A binder for this site on competence protein ComEA, from Idiomarinaceae, has to cover hydrophobic side chains that lie among charged and polar ones. The surface is mostly helical, with leucines and isoleucines beside glutamates, glutamines, an arginine and a lysine, and burying a charge without a partner is generally costly.

The target sequence is: MLYKTLMFASLLTPMAFTAPALAEPWQPAQAQAEAAQQAKVNINHASAEQLAHALRGVGMARAQAIIELRERLGGFTEIEQLLQVKGLGIRTLENNKDKIEL

The starting antibody Fv is: VH: EVQLVQSGAEVKKPGSSVKVSCKASGYTYSINLVSWVRQAPGQGLEWMGEIVEIYGTPYYAQKFQGRVTITADESTSTAYMELSSLRSEDTAVYYCARYKILDPSSTYWGQGTLVTVSS VL: NFMLTQPHSVSESPGKTVTISCTRSSGSIDDVSVQWYQQRPGSAPTTVIYRNSERPSGVPDRFSGSIDSSSNSASLTISGLKTEDEADYYCQSYEDSTSAGVFGGGTKLTVL

In silico complex, binder last:
Amino acid sequence: MLYKTLMFASLLTPMAFTAPALAEPWQPAQAQAEAAQQAKVNINHASAEQLAHALRGVGMARAQAIIELRERLGGFTEIEQLLQVKGLGIRTLENNKDKIEL
Amino acid sequence: EVQLVQSGAEVKKPGSSVKVSCKASGYTYSINLVSWVRQAPGQGLEWMGEIVEIYGTPYYAQKFQGRVTITADESTSTAYMELSSLRSEDTAVYYCARYKILDPSSTYWGQGTLVTVSS
Amino acid sequence: NFMLTQPHSVSESPGKTVTISCTRSSGSIDDVSVQWYQQRPGSAPTTVIYRNSERPSGVPDRFSGSIDSSSNSASLTISGLKTEDEADYYCQSYEDSTSAGVFGGGTKLTVL
């Protein structure tokens, strides 16, 4: 309901959310495309919080270890360098491959 | 051109150990996975273990845990598989395969090493 | 620990299409990638599919891989069968908790 069905929006907040009166269904698709675009994380620039949020199976402790490794390396040149993080295994890396960019 | 060359055939007695080598030649990317697979005569493929070459982190099949040791020497681009306490059931052709972990679009297999265990 | 079950053999005529199944006994086929290997008699295996559906360099596009979550299985499909496709085919995946690899029992493909 926090979405934009406000045929009324009436007396409350006509459109803190909106958009033209004819907010089209494509906006959810556009938002999904933008969210998918934003699902990728740049491991050379992201914060530990961004890493933990974007990478499945990576909590704050491992995300912090990624940052520490990044600093030791002077930046990542290959995604596979993440395997140096204790507890970050091959399967975790495979499962997140499409979410990572340099 | 990348090629994987394995060490030659070996004949071993029960109770002994064997160490098979797998050397890559040509251009090599140092963050590679090297897997070891064996095949007994007339049988299917059996996964033994693998290693991330540069980091030395091995993974083993439970069946071989305690008998197999997989290592790598990055400076010579060579991986090793050592199997101890050999028995006749270990008679097989042993293969290595090597590829980039996240981009195995170019996967290379060694020629195989026959290990025969007989008294 | 789980098993990957394949039919022992399949056959089909040149030019036709064959599908080889690979059913996972426990855990989800969706959780870890599936690879497929081809082995001709007297030769080392070669990889024909990795990560469920991707082809290595040099593998023809008539080889395809797929996953079916409802049957907890993977499939290798070979279209436009050629006599040189006659080989043994193995599926392979990993145990989630140990990262240990597991092969299926293999399927002999005969092209008649």
């Amino acid at each position: 309901m926090l979405y934009k069905t406000l045929m009324f929006a009436s007396l409350l907040t006509p459109m803190a959310f909106t958009a033209p009166a004819l907010a089209e269904p494509w906006q959810p698709a556009q938002a999904q495309a933008e969210a998918a675009q934003q699902a990728k994380v740049n491991i050379n620039h992201a914060s530990a919080e961004q890493l933990a949020h974007a990478l499945r199976g990576v909590g704050m402790a491992r995300a912090q270890a990624i940052i520490e490794l990044r600093e030791r390396l002077g930046g990542f040149t290959e995604i596979e360098q993440l395997l140096q993080v204790k507890g970050l295994g091959i399967r975790t890396l495979e499962n997140n491959k499409d979410k990572i960019e340099l | 051109e990348v090629q994987l060359v394995q060490s030659g055939a070996e004949v071993k007695k029960p109770g002994s150990s064997v160490k098979v080598s797998c050397k890559a030649s040509g251009y090599t990317y140092s963050i590679n996975l090297v897997s070891w697979v064996r095949q007994a005569p007339g049988q299917g493929l059996e996964w033994m273990g693998e290693i991330v070459e540069i980091y030395g982190t091995p993974y083993y099949a439970q069946k071989f845990q305690g008998r197999v040791t997989i290592t790598a020497d990055e400076s010579t681009s060579t991986a090793y598989m050592e199997l101890s306490s050999l028995r006749s059931e270990d008679t097989a052709v042993y293969y290595c395969a090597r590829y980039k972990i996240l981009d195995p679009s170019s996967t290379y297999w060694g020629q195989g090493t026959l290990v025969t265990v007989s008294s | 620990n789980f098993m990957l079950t394949q039919p022992h053999s399949v056959s089909e005529s040149p030019g036709k299409t064959v599908t080889i199944s690979c059913t996972r006994s426990s855990g989800s086929i969706d959780d870890v990638s599936v690879q497929w290997y081809q082995q001709r008699p007297g030769s080392a295996p070669t990889t024909v599919i990795y990560r469920n559906s991707e082809r290595p360099s040099g593998v023809p596009d008539r080889f395809s891989g797929s996953i079916d979550s409802s049957s907890n299985s993977a499939s290798l499909t070979i279209s436009g069968l050629k006599t040189e496709d006659e080989a043994d085919y193995y599926c392979q995946s990993y145990e989630d908790s140990t990262s240990a690899g597991v092969f299926g029992g293999g399927t002999k493909l005969t092209v008649l």

All structures and outcomes here are computed predictions, and none has been checked by experiment. Numbering is sequential along each chain. Binder residues are marked heavy or light, and unmarked residues belong to the target. Each mutant is compared with the parent sequence, meaning the best design up to that point.

Light V32L and light R51S change a CDR-L1 valine that grazes target R91 and a CDR-L2 arginine that lies against target K97. The mutant is about as good a predicted binder as the parent sequence, which is retained. Light L32 rests on R91, light S51 has no lasting contact, and the backbone of light D31 gains a hydrogen bond to N95. These gains and the relief of like charges may be minor, or offset by the lost packing on K97.

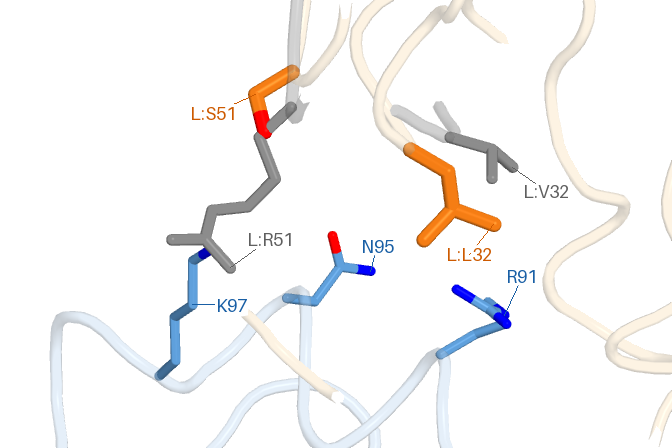
Light V32L and light R51S are shown with target R91, N95 and K97, with old side chains gray, new ones orange and target residues blue. In every panel, a dashed line is a polar contact in that particular model; a bond that most other predictions lack is treated as absent in the text.

Heavy Y59F removes a hydroxyl from a CDR-H2 ring touching I90, while heavy L102W enlarges a CDR-H3 leucine seated among I79, E80, L93, E94 and K97. The result is a poorer predicted binder, with no reliable placement on the target. Tryptophan may be too bulky for the leucine's space, though the two replacements cannot be separated.

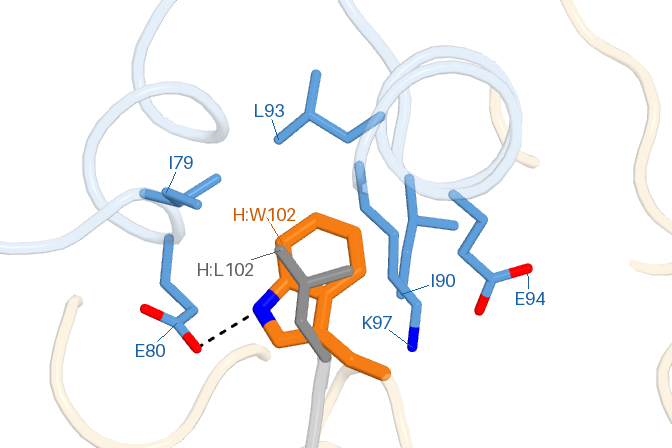
Heavy L102W is shown with target I79, E80, I90, L93, E94 and K97.

Heavy L102H alters the same leucine, alongside heavy Y29F in CDR-H1, where the tyrosine only brushes E78. This mutant is also a poorer predicted binder. Its binding geometry is uncertain, but a polar imidazole plausibly suits I79 and L93 less well than leucine does.

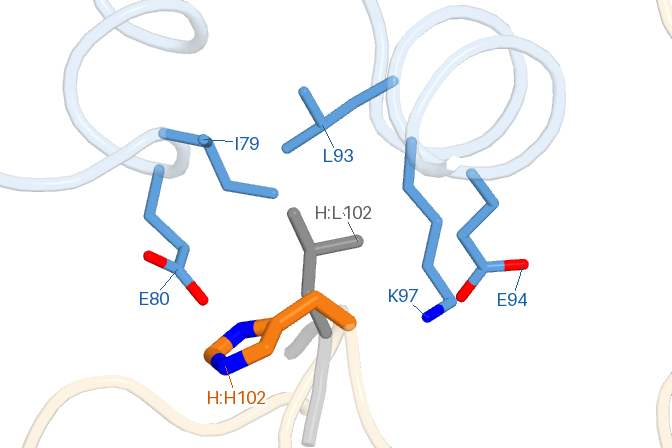
Heavy L102H appears with target I79, E80, L93, E94 and K97.

Heavy Y55L replaces a CDR-H2 tyrosine that lies on L83 and Q84 and hydrogen bonds to the latter. It comes with light G101A, at a CDR-L3 position without regular target contact. Together they make a poorer predicted binder whose pose is unresolved. Leucine cannot supply the tyrosine's hydrogen bond, which may contribute.

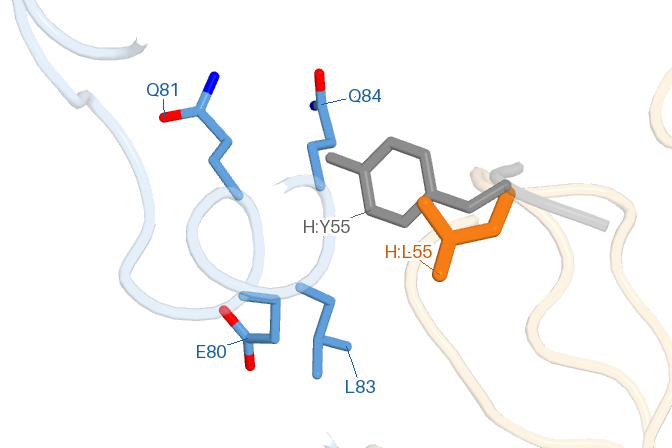
Heavy Y55L is drawn with target E80, Q81, L83 and Q84.

Heavy Y55L is next paired with heavy Y29K, at the tyrosine near E78. Again the mutant is a poorer predicted binder and cannot be placed dependably. The shared replacement points suspicion at the loss of heavy Y55, without isolating it.

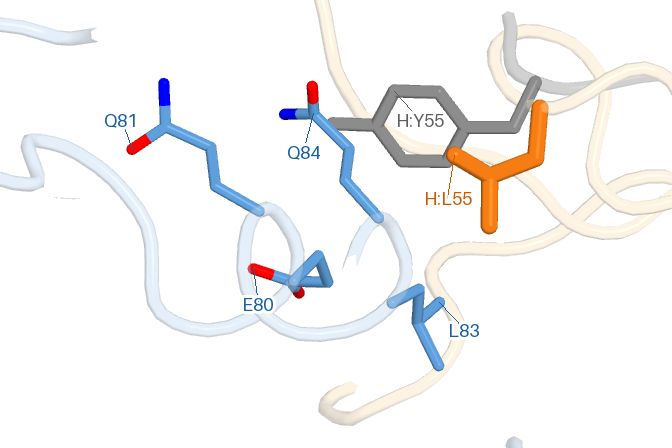
Heavy Y55L, laid onto the earlier design's pose, is shown with target E80, Q81, L83 and Q84.

Heavy Y29L and heavy Y59H replace the tyrosines that skim E78 and rest on I90, respectively. This is neither a better nor a poorer predicted binder, and the parent sequence stays. Neither new side chain keeps a contact, suggesting that these tyrosines contribute little in this background.

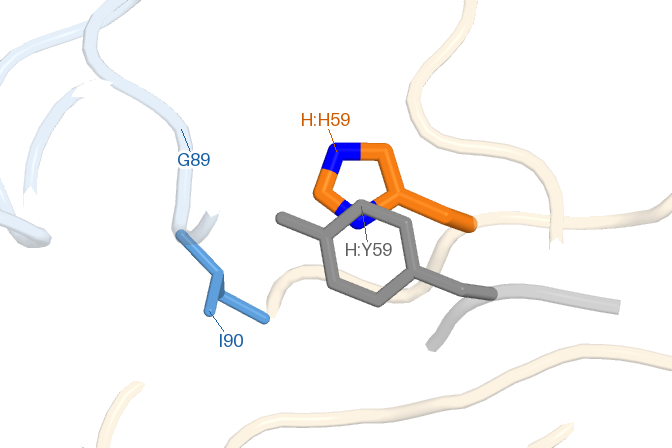
Heavy Y59H is shown beside target G89 and I90.

Heavy V52L lengthens a CDR-H2 valine that sits against L83 and I90. That replacement alone gives a poorer predicted binder. No trustworthy pose emerges, but since both residues are hydrophobic, size or shape is the likely difficulty.

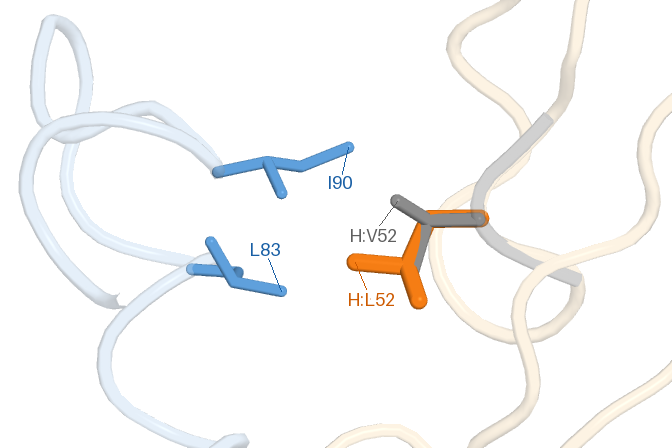
Heavy V52L, overlaid on the earlier design's pose, appears with target L83 and I90.

Heavy I31F puts an aromatic ring in place of a CDR-H1 isoleucine touching E80. The mutant is a far better predicted binder and becomes the parent sequence. Heavy F31 spans both E78 and E80, and heavy Y29 gains a hydrogen bond to E80. The ring probably covers more of the glutamates' nonpolar stems and may help position the neighboring tyrosine.

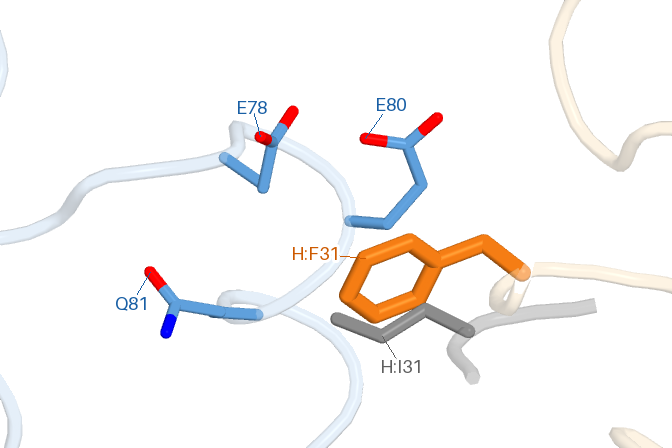
Heavy I31F is drawn with target E78, E80 and Q81.

Heavy Y29L, now by itself, removes the tyrosine that hydrogen bonds to E80. A poorer predicted binder results. Heavy L29 makes no persistent contact, and a new bond from the heavy L102 backbone to K97 apparently does not compensate. The earlier tolerance of this replacement likely reflects that there was then no bond to E80 to lose.

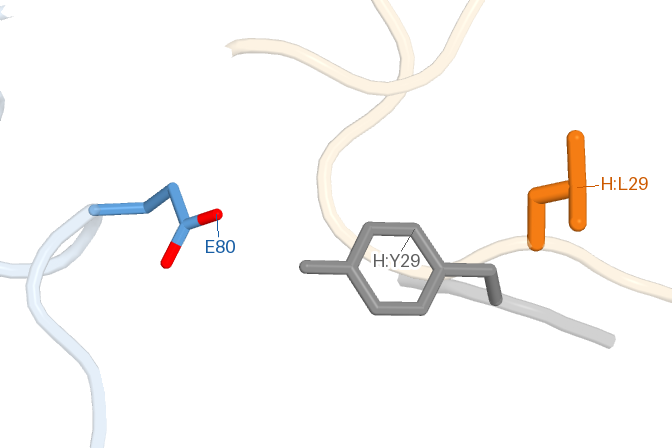
Heavy Y29L is shown with target E80.

Heavy S30R changes a CDR-H1 serine with no settled contact, and light S99D changes a CDR-L3 serine at the edge of R91. The pair yields a better predicted binder, and both are carried forward. Heavy R30 forms a salt bridge with E78, light D99 lies against R91, and heavy Y55 picks up Q81. Each new charge meets an opposite one, so either or both could explain the gain.

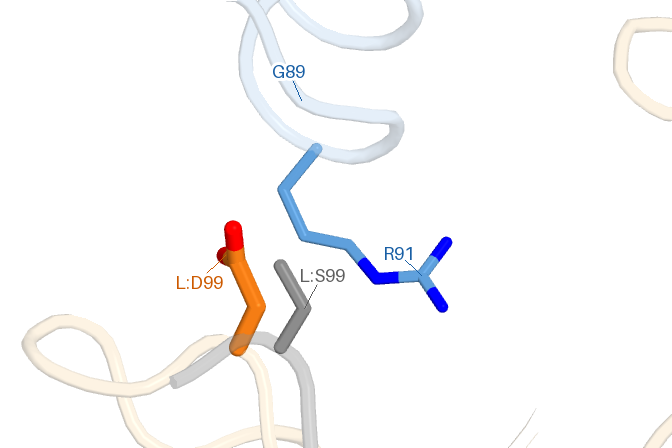
Light S99D appears beside target G89 and R91.

Heavy F31N replaces the ring covering E78 and E80, while light D31Q changes a CDR-L1 aspartate in marginal contact with target R56 and N95. This mutant is a far poorer predicted binder. Heavy N31 hydrogen bonds to E78 and still touches E80, light Q31 bonds to R56, and heavy I101 reaches E80. However, heavy Y55 loses its packing on L83 and its bond to Q84. The new polar contacts seem a weak exchange for those interactions and the phenyl ring.

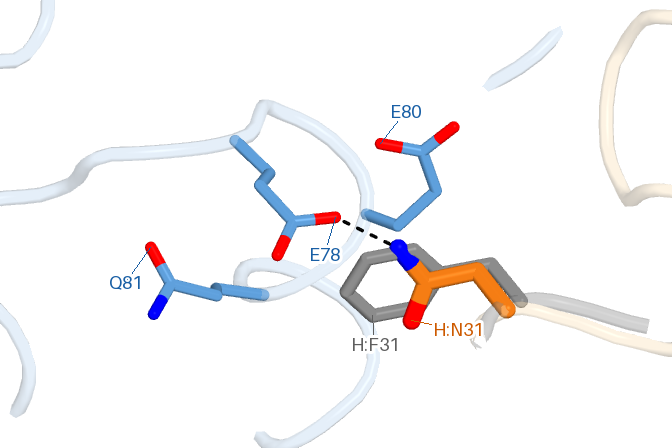
Heavy F31N is shown with target E78, E80 and Q81.

Heavy L33W enlarges a CDR-H1 leucine resting on I90, and heavy L102K puts a charge at the position among I79, E80, L93, E94 and K97. The combination is a far poorer predicted binder, with no credible pose. Crowding at I90 and burial of the lysine's charge are both possible causes.

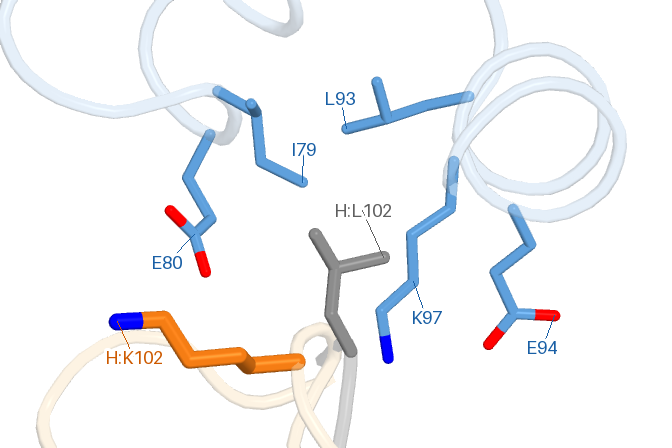
Heavy L102K is drawn with target I79, E80, L93, E94 and K97.

Heavy Y55W alters the tyrosine that lies across Q81, L83 and Q84 and bonds to Q84. With it, light Y94V replaces a CDR-L3 tyrosine that both packs against R91 and hydrogen bonds to it. They produce a far poorer predicted binder, whose contacts cannot be read reliably. Both tyrosines give way to quite different shapes, and either misfit could be responsible.

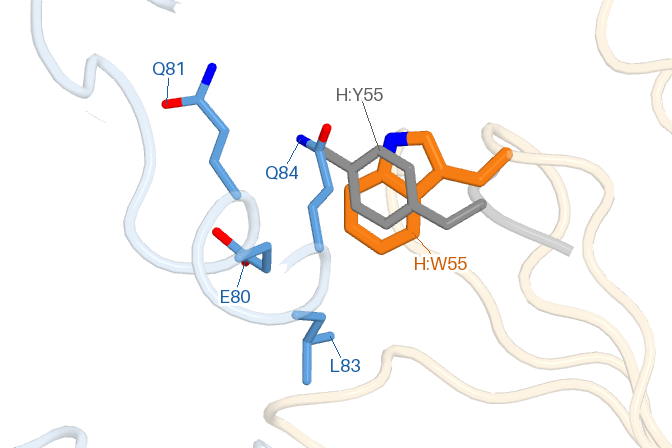
Heavy Y55W appears with target E80, Q81, L83 and Q84.

Heavy F31I returns isoleucine to the position over E78 and E80, and heavy E53A trims a CDR-H2 glutamate that has no stable target partner. The mutant is a poorer predicted binder. Heavy I31 still touches both glutamates, but heavy V52 loses I90. This fits the earlier preference for phenylalanine, although heavy E53A may share the blame.

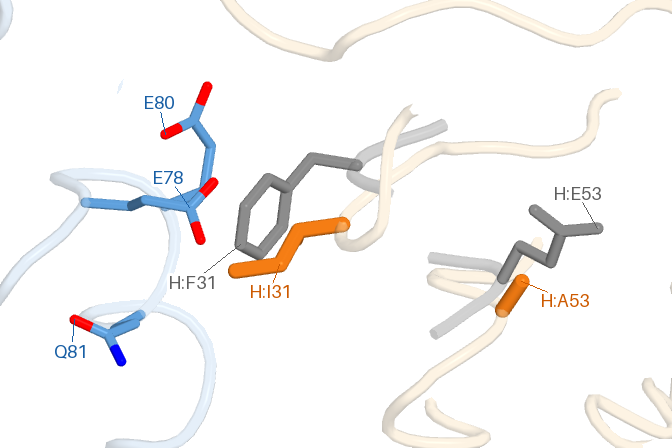
Heavy F31I and heavy E53A are shown with target E78, E80 and Q81.

Heavy T57I changes a CDR-H2 threonine without consistent contact, while light Y94F removes the hydroxyl from the tyrosine bonded to R91. This is a better predicted binder, and it becomes the parent sequence. Light F94 stays against R91 without the hydrogen bond, and heavy I57 just reaches L83, which heavy Y55 no longer covers. These contacts do not readily explain the gain.

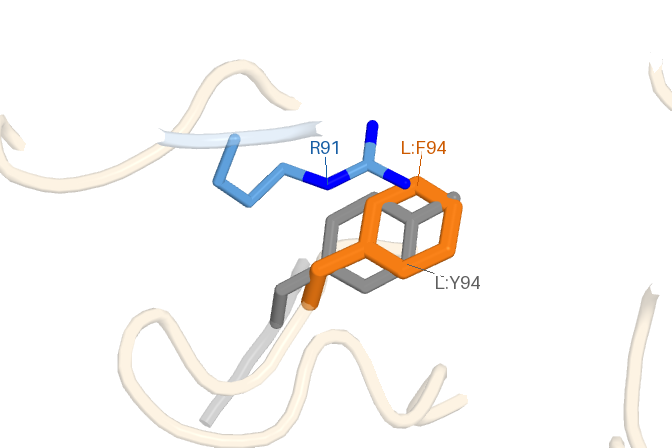
Light Y94F is drawn with target R91.

Heavy L102I shifts the branch point of the leucine, which now touches I79, E80, L93 and E94. The isomer makes a poorer predicted binder. It keeps I79, E80 and L93 but loses E94, suggesting that shape matters here as well as hydrophobicity.

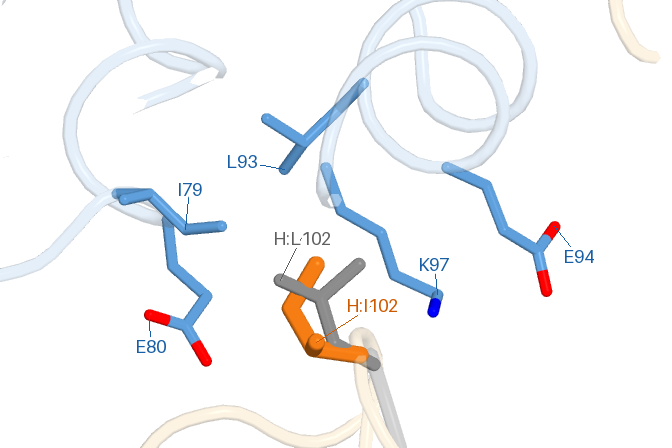
Heavy L102I is shown with target I79, E80, L93, E94 and K97.

The best design overall carries heavy S30R, heavy I31F, heavy T57I, light Y94F and light S99D. It is a far better predicted binder than the start, with a confidently modelled interface.

Its sequence is: VH: EVQLVQSGAEVKKPGSSVKVSCKASGYTYRFNLVSWVRQAPGQGLEWMGEIVEIYGIPYYAQKFQGRVTITADESTSTAYMELSSLRSEDTAVYYCARYKILDPSSTYWGQGTLVTVSS VL: NFMLTQPHSVSESPGKTVTISCTRSSGSIDDVSVQWYQQRPGSAPTTVIYRNSERPSGVPDRFSGSIDSSSNSASLTISGLKTEDEADYYCQSFEDSTDAGVFGGGTKLTVL

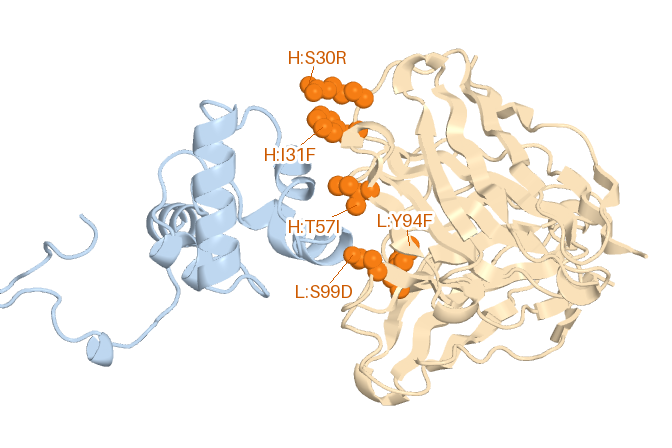
The final complex is shown with the target pale blue, the binder pale orange and the side chains that differ from the start as orange spheres.

The predictions favor closely fitted aliphatic side chains on the target's hydrophobic residues: leucine at heavy 102 against I79 and L93, and valine at heavy 52 against L83 and I90. At E78 and E80, they favor phenylalanine at heavy 31, supported by a hydrogen-bonding tyrosine at heavy 29. Tyrosine at heavy 55, bonded to Q84, also appears worth keeping, though it is only ever replaced in pairs.

Complementary charges are favored too, again on paired evidence. Heavy R30 meets E78, while heavy E50 and light D99 form salt bridges with R91 in the final model. Light D99 also bonds to the backbone of I90 and R91, and the ring at light 94 lies against R91 with no apparent need for a hydroxyl. The predictions argue against enlarging heavy 52, giving up the ring at heavy 31, or putting a bulky, polar or differently branched residue at heavy 102.